# Reading a nanobody interface one variant at a time

The surface this nanobody covers is made of helices and a short connecting loop, rich in acidic side chains with leucine, valine and proline set among them. It belongs to an MmyB-like transcription regulator ligand binding domain-containing protein from Actinomycetes.

Target sequence: MLRREPMLSSRVLVWQEMQGLSDEEVLTVIPSYHPIWRDADPEVIVFANTSAAHGNFRAWARITVLADHALRESGRATVDRQVLGWVFSRLGGEP

Starting nanobody: EVQLLESGGGLVQPGGSLRLSCAASGFTFKLYYMSWVRQAPGKGPEWVSGINFHGGEAYYADSVQGRFTISRDNSKNTLYLQMNSLRAEDTAVYYCARNRGARPVRDGRGDDLYSRGQGTLVTVSS

A model of the two together, with the target as the first chain:
Amino acid sequence: MLRREPMLSSRVLVWQEMQGLSDEEVLTVIPSYHPIWRDADPEVIVFANTSAAHGNFRAWARITVLADHALRESGRATVDRQVLGWVFSRLGGEP
Amino acid sequence: EVQLLESGGGLVQPGGSLRLSCAASGFTFKLYYMSWVRQAPGKGPEWVSGINFHGGEAYYADSVQGRFTISRDNSKNTLYLQMNSLRAEDTAVYYCARNRGARPVRDGRGDDLYSRGQGTLVTVSS
Repeated sequence: MLRREPMLSSRVLVWQEMQGLSDEEVLTVIPSYHPIWRDADPEVIVFANTSAAHGNFRAWARITVLADHALRESGRATVDRQVLGWVFSRLGGEP
Repeated sequence: EVQLLESGGGLVQPGGSLRLSCAASGFTFKLYYMSWVRQAPGKGPEWVSGINFHGGEAYYADSVQGRFTISRDNSKNTLYLQMNSLRAEDTAVYYCARNRGARPVRDGRGDDLYSRGQGTLVTVSS
């Protein structure tokens, strides 16, 4: 089955799209999405999801662009809580 | 604090089998890739096997491929290594290790592994 339960209606599909990815799903998807997340502590990825992205892929894409920039500017090797602090400060404004 | 406790080592004849266990506590076990690392007498550490956070993907060093099987039970916070067709060259102290990143690290470098236990000795001898 495409899911654990059969497709019931378009309402079920829309509901799933509105909820976004769970913390477990982001741990599967995000490290494959961009290499800057490969070496990040899994708890850092979960924190970014619960604090900012909330399973939304467009939000994850924006966070990733900002985090990648921060790594290049700071010379840090991996995304950590400090890098995320910088990223979060910029999410409310222009990059 | 991270705690990892390996068990199940012992003396075994060539061709024999052992199953190692690693009890984990002090961290959210199900979020982390885990590895087995071994250290033979007089040698540096060697990465043996790794497994992703939900157990769906397993990785092995060439030296153990086809003989060893890594697994995990996230409901019991436990990592396992089934070792079959053991050889004298498998004699080592085996360590359970938590991977540093969200990836199946296999290069054997210490900066890819965050924590390890005290180890359990496996001796393969006639």

Residues are numbered sequentially along each chain, not by an antibody scheme. Every structure and binding outcome here is computed rather than measured. Each variant is built on the current lead, initially the starting nanobody, and its edits carry forward only if it takes the lead.

1. Does L31I+R103W weaken or strengthen association with the target? Prediction: Weakens it. In the current lead, binder Leu31 in CDR1 rests against target Leu27, Glu43 and Val46, while binder Arg103 in CDR3 forms a salt bridge with target Asp39. Tryptophan cannot keep that charge pairing, a plausible cost, but the variant has no reliable pose to inspect.

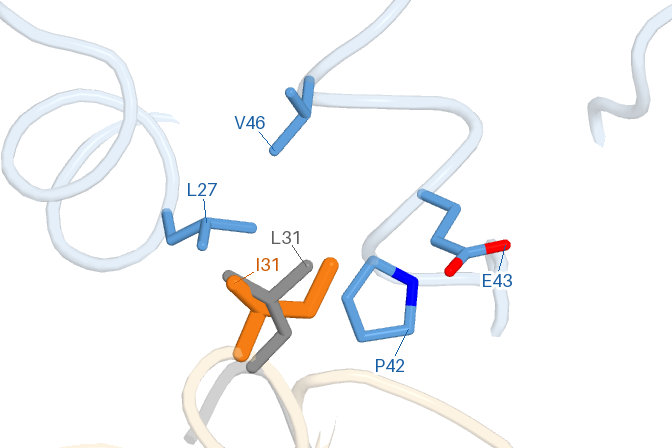
L31I beside target Leu27, Glu43 and Val46, with the old side chain gray, the new one orange and target residues blue. Each close-up shows one of several predicted models, with close polar atoms joined by dashes; the text goes by what most predictions agree on, which may be fewer bonds.

2. Would one expect L31N+A102F to bind less well than the current lead? Prediction: Yes, weaker binding is expected. Binder Ala102 sits against target Pro31 and shares a backbone hydrogen bond with target Arg38. The new placement is uncertain; phenylalanine may crowd this close approach, while asparagine gives up leucine's hydrophobic surface.

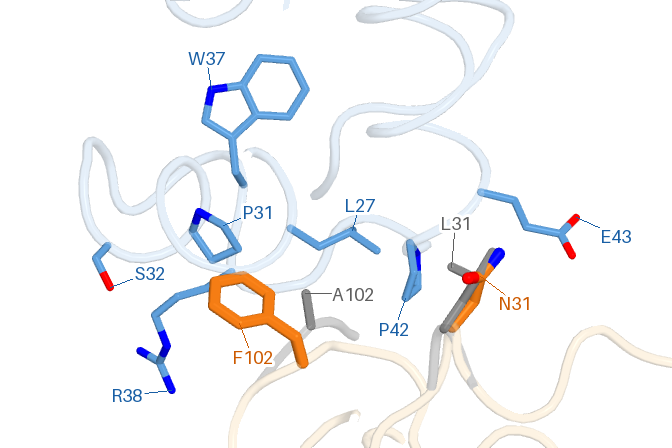
L31N+A102F overlaid on the earlier pose, near target Leu27, Pro31 and Arg38.

3. Does Y32R+G101D make the binder stickier? Prediction: No, less sticky. Binder Tyr32 hydrogen-bonds to target Asp41 and lies along Asp41, Pro42 and Glu43. Arginine complements their acidity, yet no dependable pose emerges. Losing the ring may hurt, as may bringing aspartate near target Asp39.

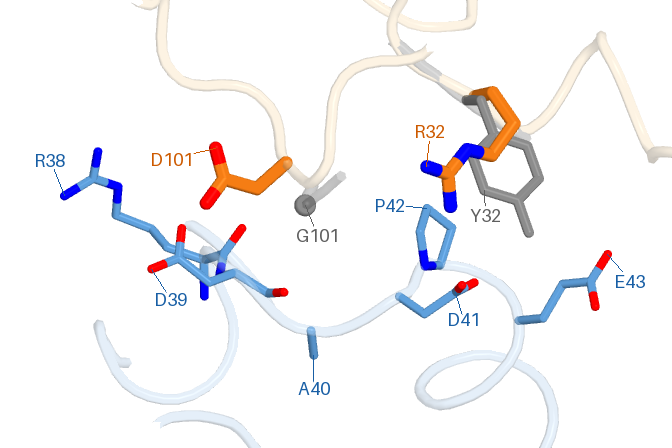
Y32R+G101D overlaid on the earlier pose, near target Asp39, Asp41 and Glu43.

4. How does A102M+R103Y rate as a change to binding? Prediction: Harmful, most likely. Methionine needs more room than alanine beside target Pro31, and tyrosine cannot form the salt bridge to target Asp39. With the variant's position unresolved, either could be responsible.

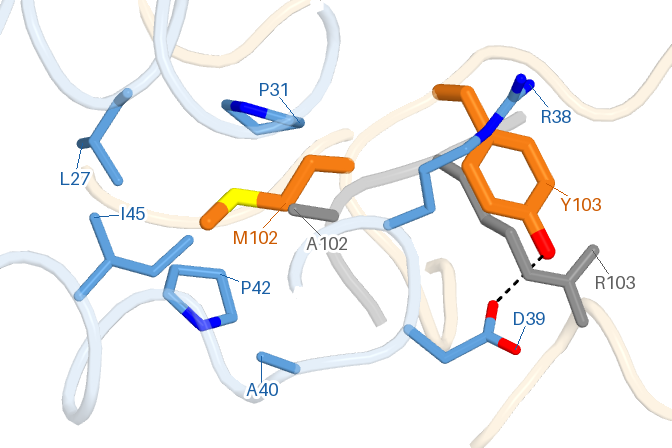
A102M+R103Y with target Pro31, Arg38 and Asp39.

5. For binding, is G101L+A102E an improvement or a regression? Prediction: A regression. Binder Gly101 only grazes the target around Arg38 to Pro42. The new contacts are unclear, but leucine may restrict the binder's loop, and glutamate adds negative charge near an already acidic surface.

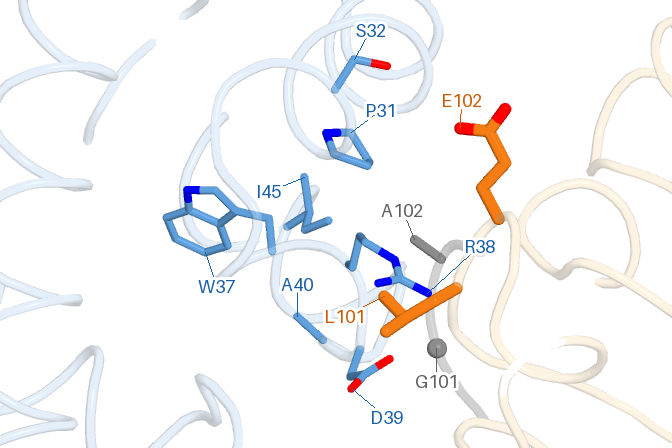
G101L+A102E overlaid on the earlier pose, near target Pro31, Arg38 and Asp39.

6. Following F53Q+A102Y, how does the binder compare with the current lead? Prediction: It binds worse. Binder Phe53 in CDR2 lies against target Glu24, Leu27 and Thr28. The variant cannot be placed reliably; it may suffer from losing that ring, from added bulk at binder position 102, or both.

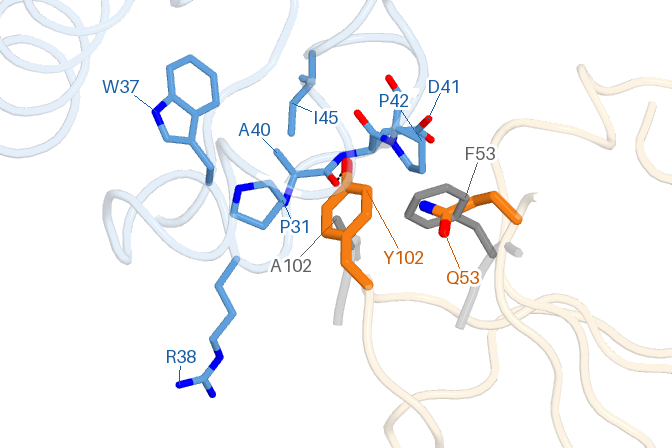
F53Q+A102Y with target Pro31, Trp37 and Arg38.

7. Does Y32K+G101F weaken or strengthen the association? Prediction: Weakens it. Lysine lacks the flat ring that binder Tyr32 lays against target Pro42, and phenylalanine replaces a flexible glycine. Both are plausible liabilities, though no trustworthy pose is available.

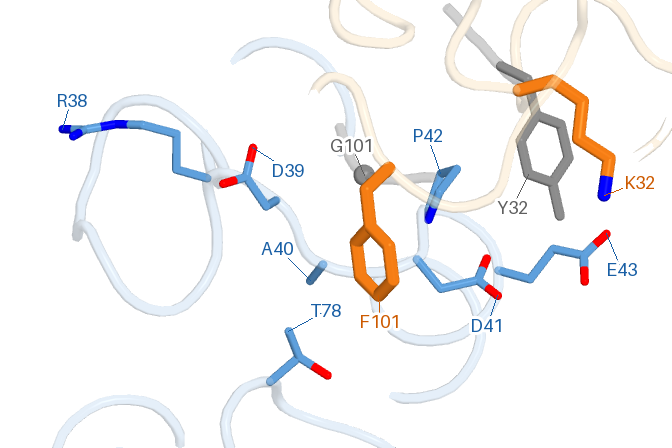
Y32K+G101F with target Asp39, Asp41 and Pro42.

8. Would one expect R100N to bind less well than the current lead? Prediction: No, far better binding is expected. Binder Arg100 merely brushes target Asp39, whereas Asn100 lightly touches Asp39 through Pro42. Such faint contacts hardly explain the gain. The smaller residue may let CDR3 settle, since binder Ala102 now also makes a backbone hydrogen bond to target Ala40. This variant becomes the current lead.

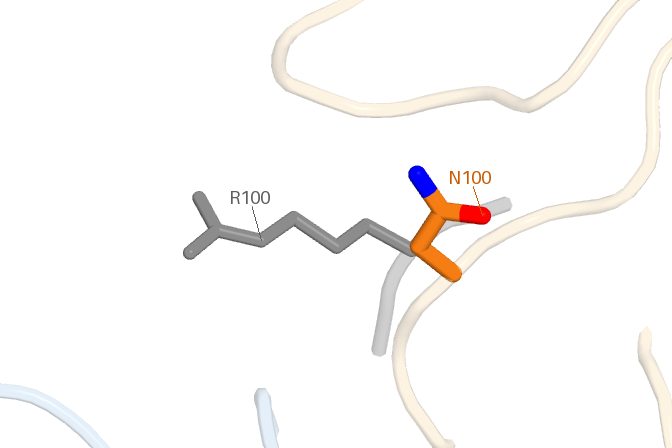
R100N, with no target residue close enough to draw.

9. Does A102L+G108A make the binder stickier? Prediction: No, far less sticky. Binder Leu102 keeps target Pro31 and reaches Leu27 and Pro42, but loses the backbone bond to Ala40. Extra packing may not repay that loss. Binder position 108 makes no steady contact either way, although an indirect effect is possible.

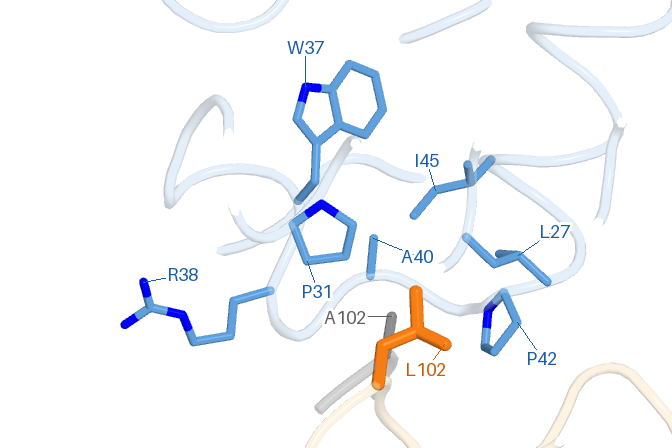
A102L with target Leu27, Pro31, Ala40 and Pro42.

10. How does L31V+N100D rate as a change to binding? Prediction: Very harmful, most likely. Valine has less reach than leucine toward target Leu27 and Val46, and aspartate puts negative charge near target Asp39 and Asp41. Poorer packing and repulsion are reasonable guesses, as the pose is unresolved.

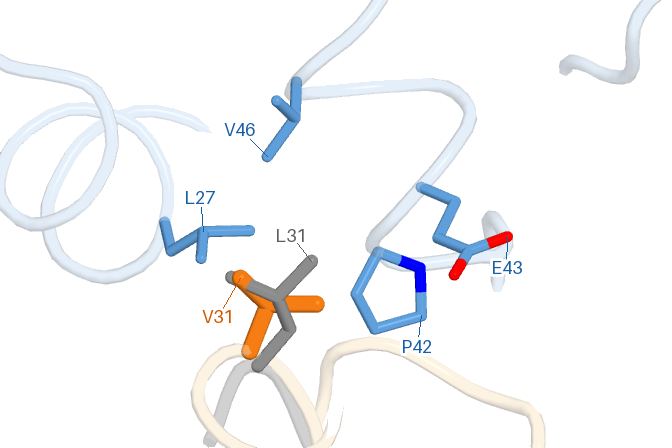
L31V with target Leu27, Glu43 and Val46.

11. For binding, is L31V+Y32L an improvement or a regression? Prediction: A large regression. Both CDR1 side chains shrink, and the hydroxyl available to target Asp41 disappears. No convincing placement remains, perhaps because too little of the target around Pro42 and Val46 is covered.

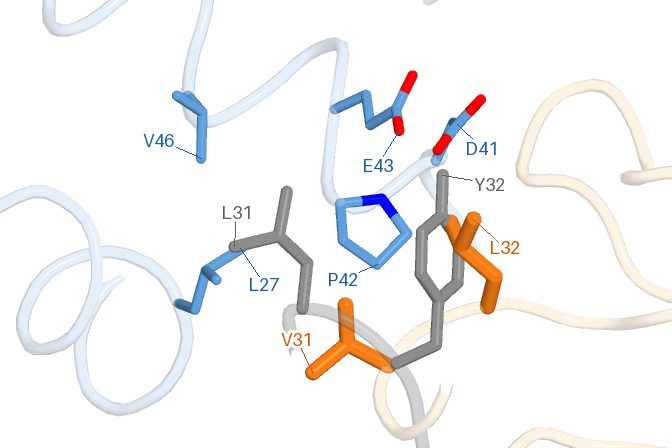
L31V+Y32L with target Asp41, Pro42 and Val46.

12. Following L31Y+Y32R, how does the binder compare with the current lead? Prediction: It binds far worse. The binder again gives up Tyr32's packing and hydrogen bond at target Asp41, and again lacks a reliable pose. This pair cannot reveal what Tyr31 does on its own.

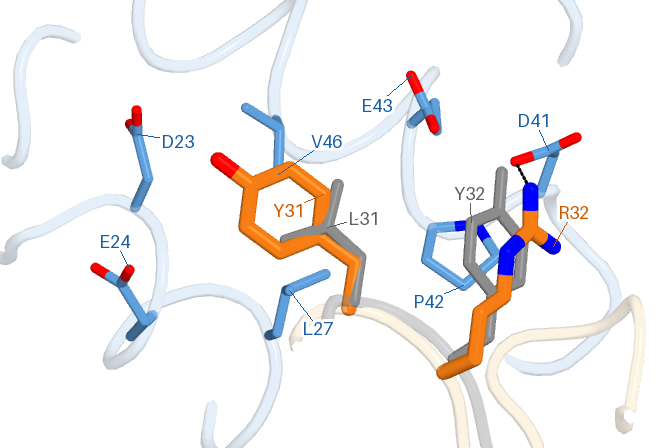
L31Y+Y32R with target Leu27, Asp41 and Glu43.

13. Does F27L weaken or strengthen the association? Prediction: Weakens it greatly. Binder Phe27 only skims target Glu43, so direct contact does not explain the result, and the variant's placement is uncertain. The ring may instead support the shape of CDR1.

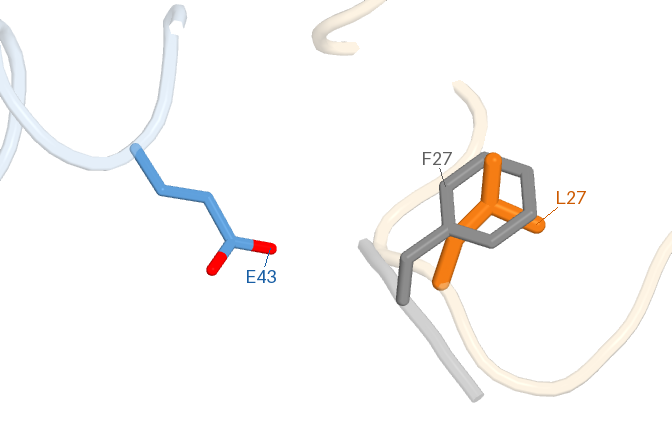
F27L with target Glu43.

14. Would one expect T28N+L31Y to bind less well than the current lead? Prediction: No, better binding is expected. Binder Asn28 keeps a hydrogen bond to target Glu43 and adds packing there, though threonine's backbone bond is gone. Binder Tyr31 meets target Leu27, Glu43 and Val46 as leucine does, perhaps covering them more fully. Both edits join the current lead.

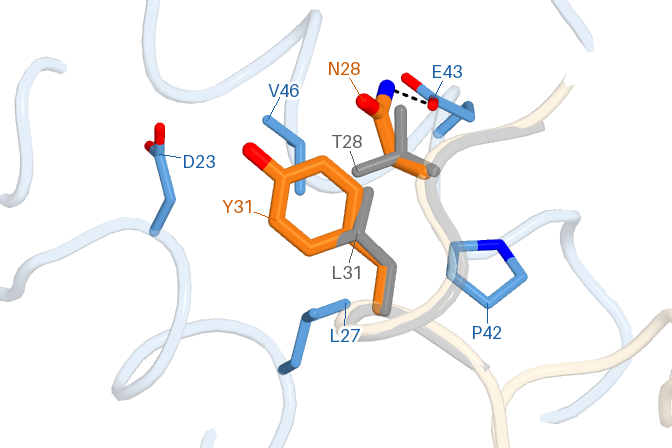
T28N+L31Y with target Leu27, Glu43 and Val46.

15. Does N28T+G108A make the binder stickier? Prediction: No, about equally sticky. The restored binder Thr28 still hydrogen-bonds to target Glu43, and binder Ala108 makes no lasting contact. This suggests that Tyr31 supplies most of the preceding gain, and that Leu102 is the main problem in variant 9. The current lead stays.

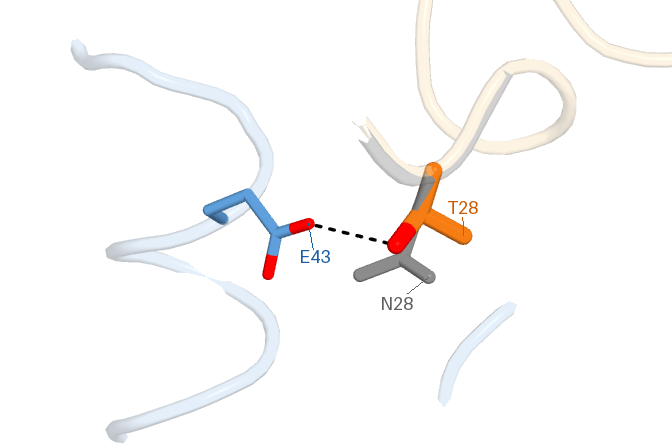
N28T with target Glu43.

16. How does F53G+A102V rate as a change to binding? Prediction: Very harmful, most likely. Glycine abandons target Glu24 and Leu27. Binder Val102 packs more widely but loses the backbone bond to target Arg38. Binder Asn28 and Tyr31 also stop packing against target Glu43, suggesting that the disturbance spreads across the interface.

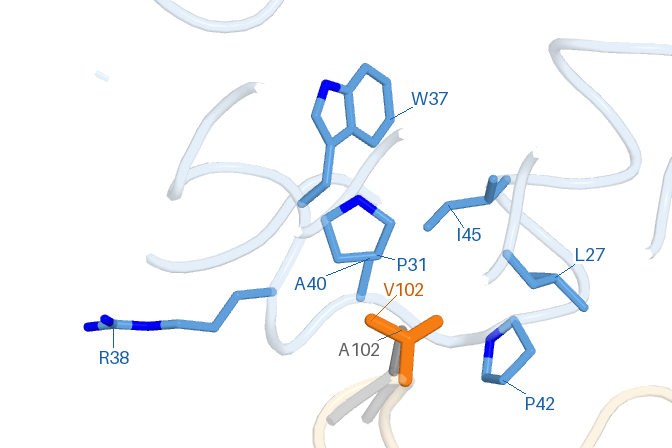
A102V with target Pro31, Arg38, Pro42 and Ile45.

17. For binding, is N28G+Y32F an improvement or a regression? Prediction: A large regression. The edits remove side-chain groups able to hydrogen-bond to target Glu43 and Asp41, and no dependable pose results. The ring alone may be insufficient at binder position 32, although glycine could also loosen CDR1.

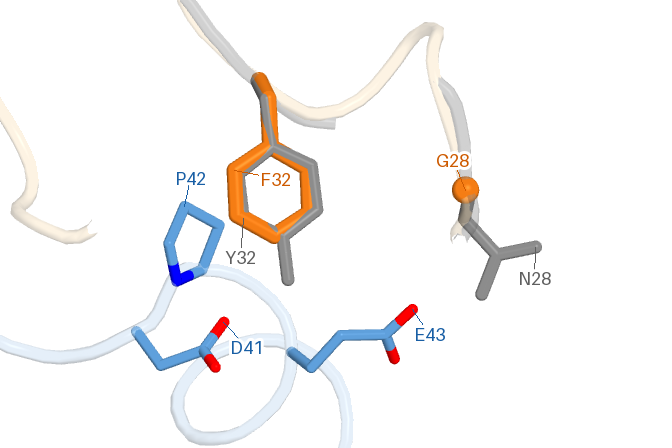
N28G+Y32F overlaid on the earlier pose, near target Asp41, Pro42 and Glu43.

18. Following F53H+H54Q, how does the binder compare with the current lead? Prediction: It binds better. Where binder Phe53 rests on target Glu24 and Leu27, His53 rests on target Leu27 and Thr28 and hydrogen-bonds to Thr28 and the Glu24 backbone. A polar ring seems to suit this spot, though binder Gln54 gains light contact with target Glu24 and Thr28 and may contribute. Both edits are kept.

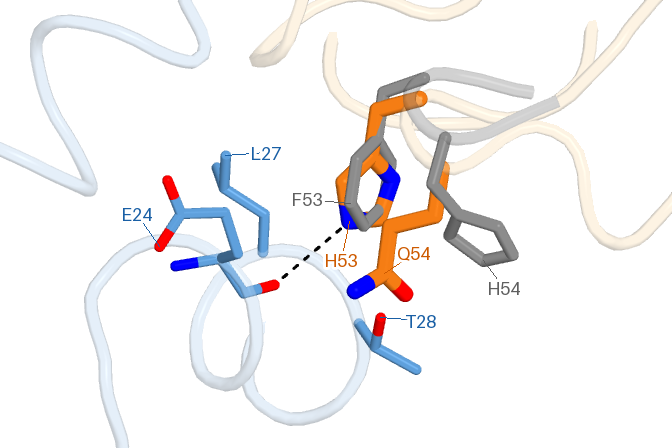
F53H+H54Q with target Glu24, Leu27 and Thr28.

The best design overall carries T28N+L31Y+F53H+H54Q+R100N. It has a confidently modelled interface and is predicted to bind far better than the start.

Final sequence: EVQLLESGGGLVQPGGSLRLSCAASGFNFKYYYMSWVRQAPGKGPEWVSGINHQGGEAYYADSVQGRFTISRDNSKNTLYLQMNSLRAEDTAVYYCARNNGARPVRDGRGDDLYSRGQGTLVTVSS

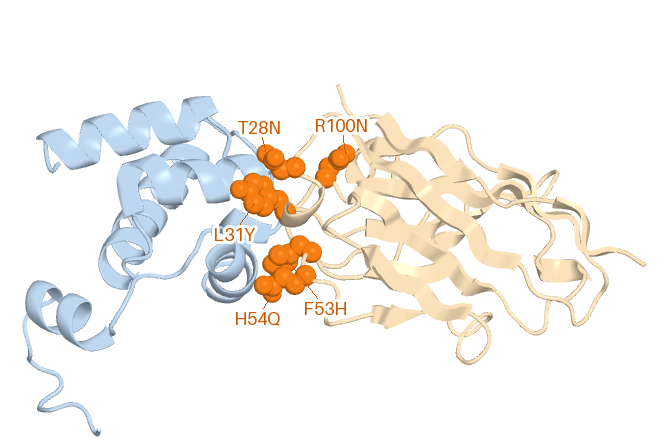
The final complex, with the target pale blue, the binder pale orange and side chains that differ from the start as orange spheres.

What does this target want from a binder? In CDR1, the predictions favor Tyr31 over target Leu27 and Val46, Tyr32 bonded to target Asp41, and asparagine or threonine at position 28 for target Glu43. Binder Lys30 pairs with target Glu24, and binder Phe27 is worth keeping despite its scant contact. In CDR2, they favor a ring at position 53 that both packs and hydrogen-bonds, tested here alongside Gln54.

In CDR3, they favor neutral Asn100, small Gly101 and Ala102 that let the backbone approach target Arg38 and Ala40, and Arg103 facing target Asp39. They argue against bulk at binder positions 101 and 102, acidic residues at 100 to 102, and replacing Tyr32, although that evidence comes from paired edits. Even on this acidic surface, fit and hydrogen bonding appear to matter more than extra positive charge.